# Shaping a minibinder against a 2Fe-2S ferredoxin domain

Our target is a 2Fe-2S ferredoxin-type domain-containing protein from Pseudomonadota: MALLKFVDFGGAEAQVEIDDGLSIMEGAVGAGIDGIDADCGGQLSCATCHVYLGEDWLDRVEPMSEEEDALLDFAVDRRPTSRLCCQITVHPEMDGMTIHIPATQATA

Our starting design is an 85-residue helical minibinder: SMLLRRFAFYYNKIEAFRNDKLSAEDALRYMREALLLFESEMDASAFAHDIKRFIKYENDPEMQKKAAKLAAVRIKKKMRRLANQ

Folding the sequences together gives this model.
Amino acid sequence: MALLKFVDFGGAEAQVEIDDGLSIMEGAVGAGIDGIDADCGGQLSCATCHVYLGEDWLDRVEPMSEEEDALLDFAVDRRPTSRLCCQITVHPEMDGMTIHIPATQATA
Amino acid sequence: SMLLRRFAFYYNKIEAFRNDKLSAEDALRYMREALLLFESEMDASAFAHDIKRFIKYENDPEMQKKAAKLAAVRIKKKMRRLANQ
Repeated sequence: MALLKFVDFGGAEAQVEIDDGLSIMEGAVGAGIDGIDADCGGQLSCATCHVYLGEDWLDRVEPMSEEEDALLDFAVDRRPTSRLCCQITVHPEMDGMTIHIPATQATA
Repeated sequence: SMLLRRFAFYYNKIEAFRNDKLSAEDALRYMREALLLFESEMDASAFAHDIKRFIKYENDPEMQKKAAKLAAVRIKKKMRRLANQ
């Protein structure tokens, strides 16, 4: 498992323990984190689990697939650190990772 | 299969549009046709959604390009799965 820190657009922080093998999105939704809508439940049919990673983590998680890259074009305020957090599986090395929640998620 | 052949046909139209070999007007005509064929197909529901997005942005060329890219990626993935059955 890993203890992840979610930081919303206003700077409010929440720490969530997420079991290994779950996605970051599954752990966040299960813990009641606001701002990650996950309308499609991780099926890559929406861009509503959009988050920003720390730059140090971009090369330490699963690489972005072609489908995720294309879907992120519909995310609000896409940045170089943008990911769909349903596509990132939690493992123990992620302990202490900070996840930044954008102000607005895309609409379906 | 017939479904795979249908996906391949419309995939080629999307790619022609993306490569500037098919006008937006002609691409829209093909995508409206595809929607009628695929909307009731359970195995094609995700592609029908991507087609609807492409049509939705008919007056927004930048978003239409993005919709075409996503549709192409998704249908290509589906075609690979069907070919492996």

The target's site has a helical part, with acidic Glu66, Glu67 and Asp73 beside nonpolar Ala70, Leu71 and Phe74. Its loops contribute Asp39, Cys40, Gln43, Leu44, Ser45, Cys46 and Thr107.

All structures and binding outcomes here are computed predictions; none comes from an assay. Each variant makes substitutions in the best binder so far, the template, and is compared with it.

## Variant 1

Q: Is complex formation favoured or disfavoured by Tyr57Phe and Ala67Leu?

A: Disfavoured, by prediction. Helix 3 loses a hydroxyl and helix 4 gains bulk, but neither design can be placed reliably on the target, so contacts offer no explanation.

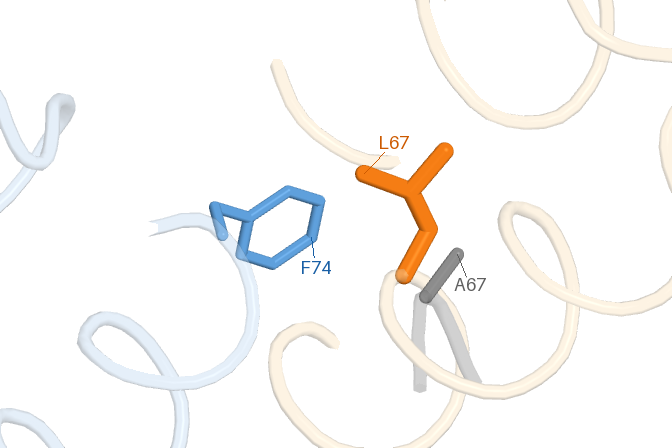
Ala67Leu is shown near target Phe74, with the old side chain gray, the new one orange and the target blue. Here and below, any dashes link polar atoms that lie close in one sampled model; the discussion ignores those that don't recur across predictions.

## Variant 2

Q: If the binder carried Lys66Asn and Val73His, would its binding get stronger?

A: No, it is predicted to weaken. Helix 4 gives up a positive charge and a small nonpolar side chain. The docking remains uncertain, and so does the cause.

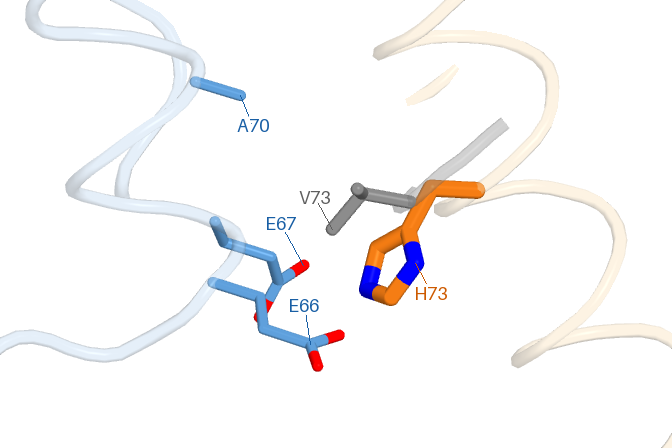
Val73His is shown with target Glu66, Glu67 and Ala70.

## Variant 3

Q: Do His49Arg and Val73Ile confer improved recognition of the target?

A: Yes, predicted recognition improves, and this becomes the template. A defined complex emerges: binder Arg49, on helix 3, rests against target Ser45, while binder Ile73, on helix 4, lies against target Glu66 and Glu67. Longer side chains may help span the loop and helical parts of the site, though neither substitution can claim the gain alone.

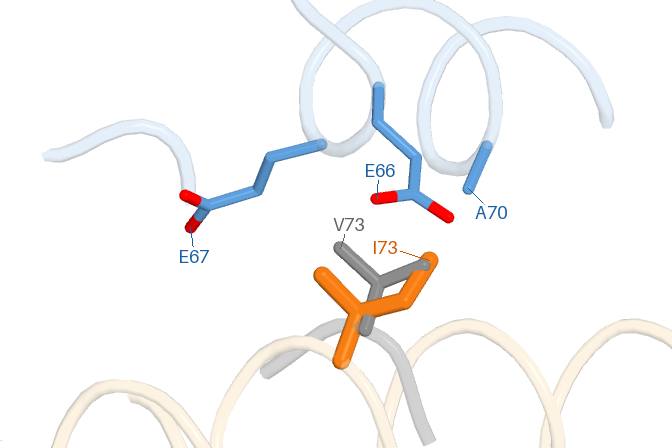
Val73Ile appears beside target Glu66, Glu67 and Ala70.

## Variant 4

Q: Does the binder bind better with Lys66Phe, Leu70Ile and Arg74His?

A: No, far worse in the model. The template's Lys66 touches target Asp73 and Phe74, and its Leu70 covers target Ala70, Leu71 and Phe74. Its Arg74 hydrogen-bonds to the target's Leu44 backbone and forms a salt bridge with target Glu67. The variant has no dependable placement. Shorter, mostly neutral histidine probably cannot do both of arginine's jobs, although the other substitutions may also hurt.

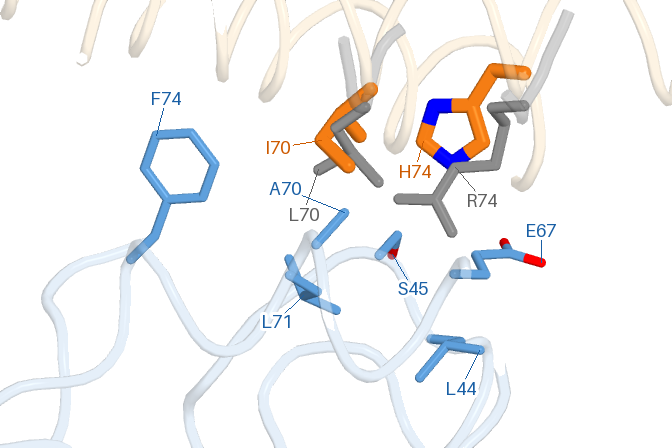
Leu70Ile and Arg74His are overlaid on the template's pose, near target Leu44, Glu67, Leu71 and Phe74.

## Variant 5

Q: Which direction does binding move with Arg49Tyr, Ile73Tyr and Arg74His?

A: Downward, as computed. In the template, these positions engage target Leu44, Ser45, Glu66 and Glu67; now the docking is unclear. Removing two positive charges beside an acidic site is a plausible cost, as is accommodating two aromatic tyrosines.

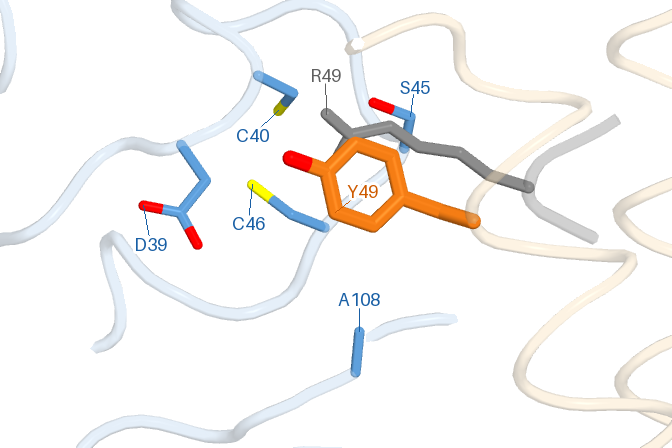
Arg49Tyr is shown with target Asp39, Cys40, Ser45 and Cys46.

## Variant 6

Q: Which direction does affinity move with Lys52Glu and Lys76Arg?

A: Predicted affinity moves sharply upward, and both substitutions join the template. Binder Lys76 has no lasting partner, whereas Arg76 forms a salt bridge with target Glu66, perhaps helped by its longer reach and broad charged tip. Binder Met42 and Lys77 also gain contact with target Gln43 and Glu67, respectively. Binder position 52 makes no stable contact either way, and its share of the gain is unknown.

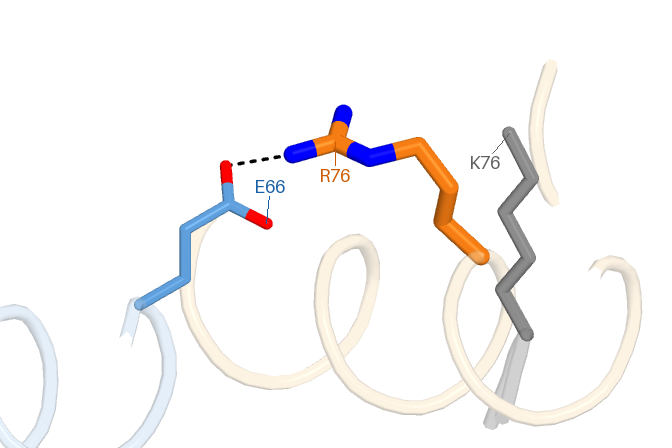
Lys76Arg appears beside target Glu66.

## Variant 7

Q: Is complex formation favoured or disfavoured by Arg53Glu and Lys66Tyr?

A: Strongly disfavoured, by prediction. The template's Arg53 hydrogen-bonds to the target's Ser45 backbone and leans on target Phe74, while its Lys66 meets target Asp73. The variant finds no convincing orientation. Glutamate cannot donate that hydrogen bond, and both substitutions reduce positive charge, which probably suits this acidic surface poorly.

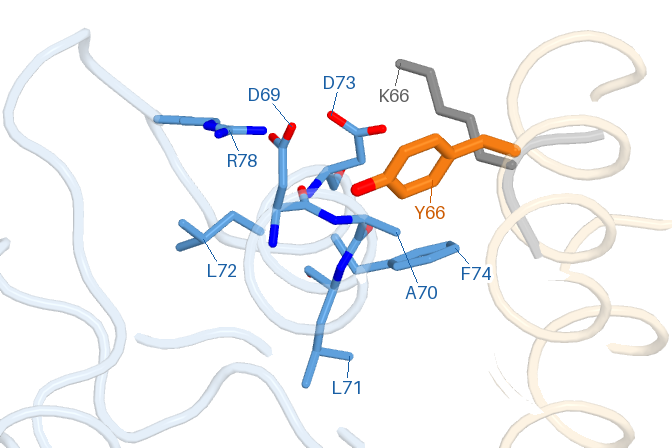
Lys66Tyr is overlaid on the template's pose, near target Ala70, Asp73 and Phe74.

## Variant 8

Q: If the binder carried Met42Leu and Lys56Leu, would its binding get stronger?

A: No, it is expected to stay about the same, so the template stands. Binder Leu42 touches target Gln43 just as methionine does. Binder Leu56 loses lysine's hydrogen bond to the target's Thr107 backbone, suggesting that this bond is dispensable.

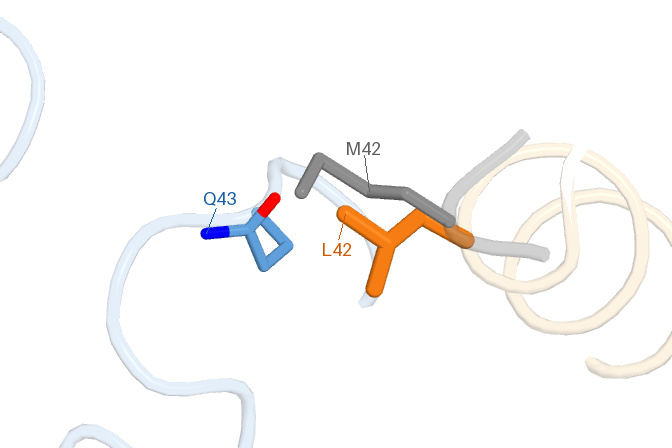
Met42Leu is shown with target Gln43.

## Variant 9

Q: Do Lys66Met and Leu70Asn confer improved recognition?

A: No, modelled recognition worsens greatly. The template's Lys66 lies against target Asp73 and its Leu70 against target Ala70, Leu71 and Phe74, but the variant cannot be docked with confidence. Polar asparagine likely matches that nonpolar patch badly, and losing lysine's charge may add to the cost.

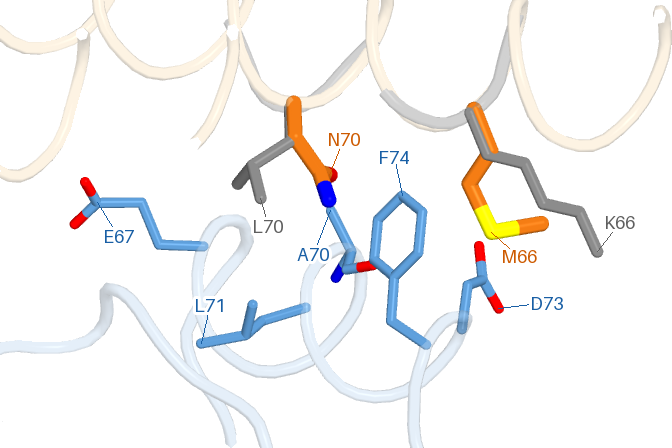
Leu70Asn and Lys66Met are overlaid on the template's pose, near target Ala70, Leu71, Asp73 and Phe74.

## Variant 10

Q: Does the binder bind better with Arg53Ser and Lys56Leu?

A: No, the prediction is far worse. Binder Ser53 loses arginine's hold on target Ser45 and Phe74, and binder Leu56 releases target Thr107. Binder Ala67 and Lys77 also come away from target Phe74 and Glu67. Since Lys56Leu appears tolerated in variant 8, Arg53Ser is the likelier cause.

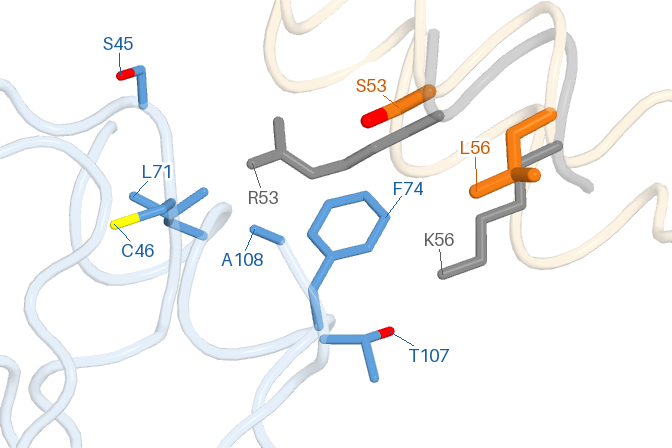
Arg53Ser and Lys56Leu appear with target Ser45, Phe74 and Thr107.

## Variant 11

Q: Which direction does binding move with Met2Leu, Arg6Lys and Lys78Ile?

A: Upward in the model, and all three are carried forward. Binder positions 2 and 6 lie on helix 1, and 78 on helix 4. None consistently touches the target before or after, so the contacts do not explain this gain.

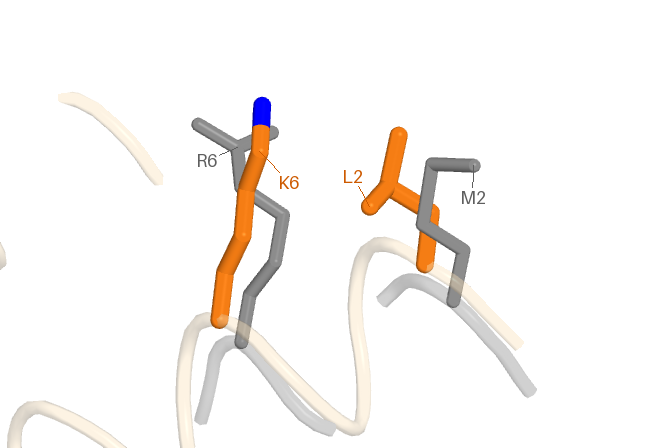
Met2Leu and Arg6Lys are shown with no target residue close enough to draw.

## Variant 12

Q: Which direction does affinity move with Met42Asn, Ala67Thr and Arg76Lys?

A: Computed affinity moves steeply downward. Binder Asn42 replaces packing against target Gln43 with a hydrogen bond, and binder Thr67 only grazes target Phe74, where alanine sits snugly. Binder Lys76 keeps the salt bridge to target Glu66. Lost nonpolar packing may matter, but these modest shifts explain the large drop only partly.

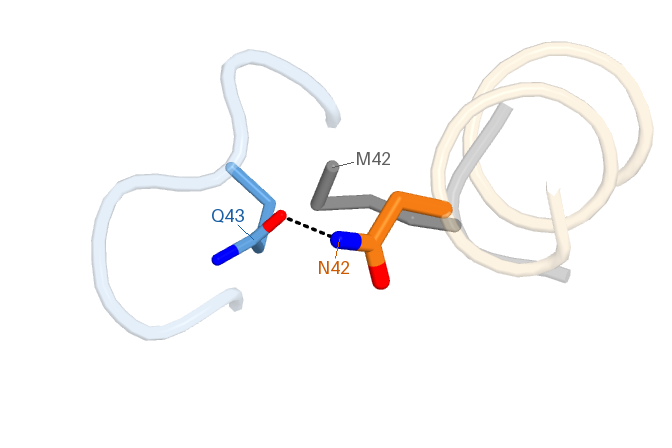
Met42Asn appears beside target Gln43.

## Variant 13

Q: Is complex formation favoured or disfavoured by Arg49Ile and Arg80Asn?

A: Neither; predicted formation is about the same, and the template stays. Binder Ile49 loses arginine's backbone hydrogen bond to target Ser45 and merely brushes that residue, which binder Ala46 also leaves. Binder Asn80 drops a faint contact with target Glu66. Neither arginine seems essential in this template.

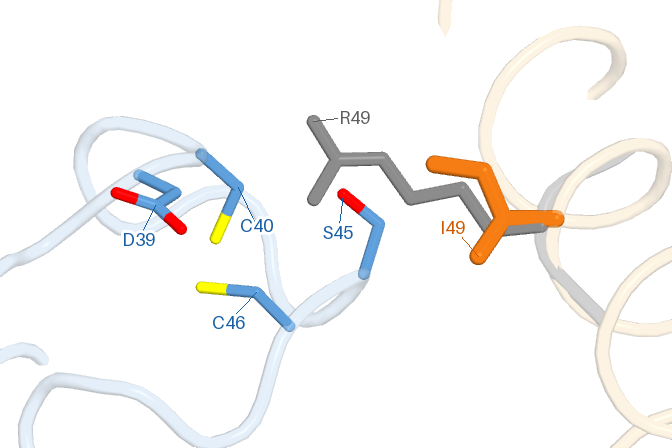
Arg49Ile is shown with target Asp39, Cys40, Ser45 and Cys46.

## Variant 14

Q: If the binder carried Arg74Leu and Arg80Tyr, would its binding get stronger?

A: No, it is predicted to weaken greatly. Binder Leu74 loses both the hydrogen bond to target Leu44 and the salt bridge to target Glu67. Binder positions 80 and 46 part from target Glu66 and Ser45, and a new salt bridge from binder Lys66 to target Asp73 does not compensate. Because variant 13 tolerates losing Arg80, suspicion falls mainly on Arg74Leu.

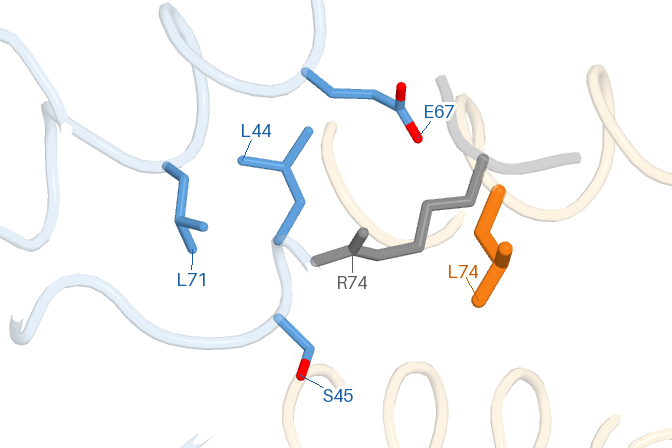
Arg74Leu appears with target Leu44, Ser45, Glu67 and Leu71.

## Variant 15

Q: Do Met42Ser and Ala48Lys confer improved recognition?

A: No, predicted recognition worsens. Binder Ser42 loses methionine's contact with target Gln43, probably because it is too short. Binder position 48 has no regular target partner in either form, though an indirect effect remains possible.

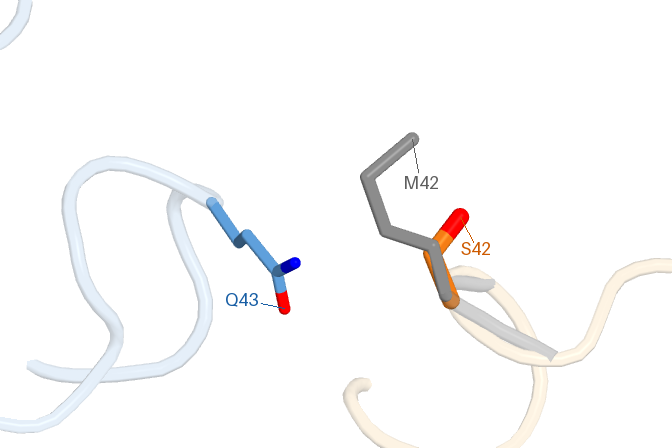
Met42Ser is shown with target Gln43.

## Variant 16

Q: Does the binder bind better with Met42Gln and Arg53Lys?

A: No, far worse, as modelled. The template's contacts with target Gln43, Ser45 and Phe74 give way to an uncertain arrangement. Charge is conserved, so the cost may lie in added polarity at binder position 42, the loss of arginine's flat guanidinium group at 53, or both.

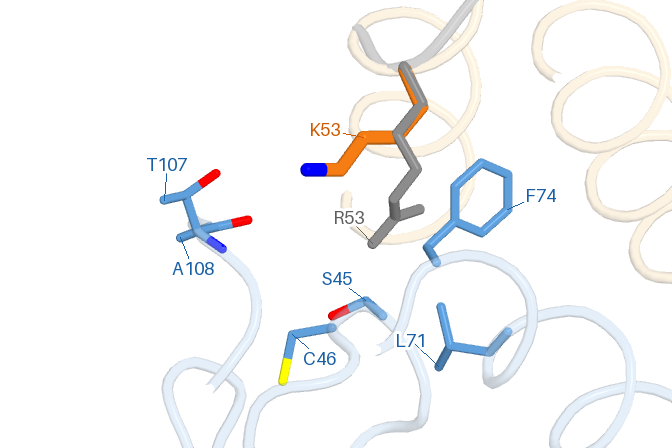
Arg53Lys is overlaid on the template's pose, near target Ser45, Leu71 and Phe74.

## Variant 17

Q: Which direction does binding move with Arg49Ala, Arg53Lys and Met63Ile?

A: Far downward, by prediction. Binder Lys53 retains arginine's contacts with target Ser45 and Phe74, and binder Ile63 still meets that ring. However, binder Ala49 loses the hydrogen bond to target Ser45 and scarcely reaches it. Binder Ala46 leaves that serine too, while binder Tyr57 and Ala67 leave target Phe74. The interface appears to loosen broadly, with no single substitution identifiable as the cause.

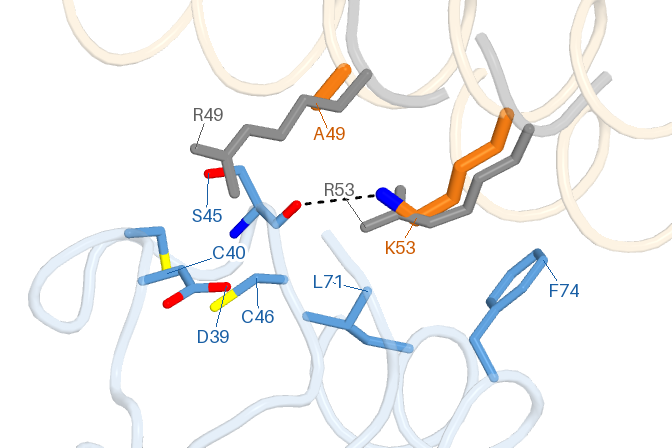
Arg53Lys and Arg49Ala appear with target Asp39, Ser45, Leu71 and Phe74.

## What the target wants

The best design is variant 11, predicted to bind far better than the start: SLLLRKFAFYYNKIEAFRNDKLSAEDALRYMREALLLFESEMDASAFARDIERFIKYENDPEMQKKAAKLAAIRIRKIMRRLANQ

It carries Met2Leu, Arg6Lys, His49Arg, Lys52Glu, Val73Ile, Lys76Arg and Lys78Ile, and its interface is confidently modelled on helices 3 and 4.

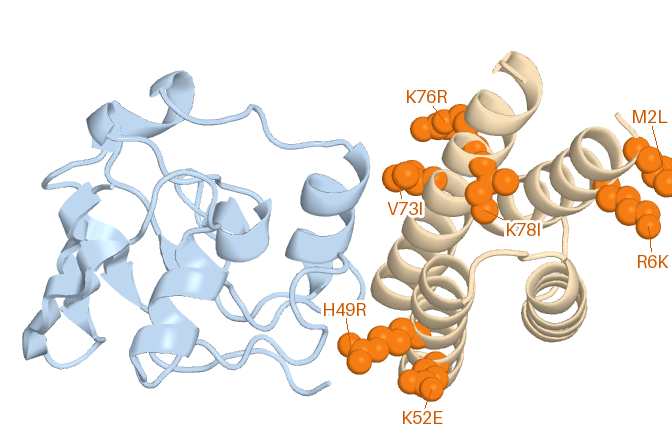
The final complex shows the target in pale blue, the binder in pale orange and side chains that differ from the start as orange spheres.

The predictions favour positive side chains around a nonpolar centre, although every variant combines substitutions, so individual roles are inferred. At that centre, binder Leu70 covers target Ala70, Leu71 and Phe74, with binder Tyr57, Met63 and small Ala67 also meeting the ring. Binder Arg53 and Arg74 seem especially valuable, each linking the target's loop backbone to the helical part of the site.

Along the target's acidic residues, the favoured design sets binder Arg76 against Glu66, binder Lys77 against Glu67, binder Ile73 against both, and binder Lys66 against Asp73. Opposite target Gln43, the predictions prefer methionine or leucine at binder position 42. Binder positions 49, 56 and 80 appear more forgiving.

The predictions argue against replacing binder Arg53, even with lysine, or Arg74, against disturbing the binder's Lys66 and Leu70 pair, and against polar side chains at its position 42.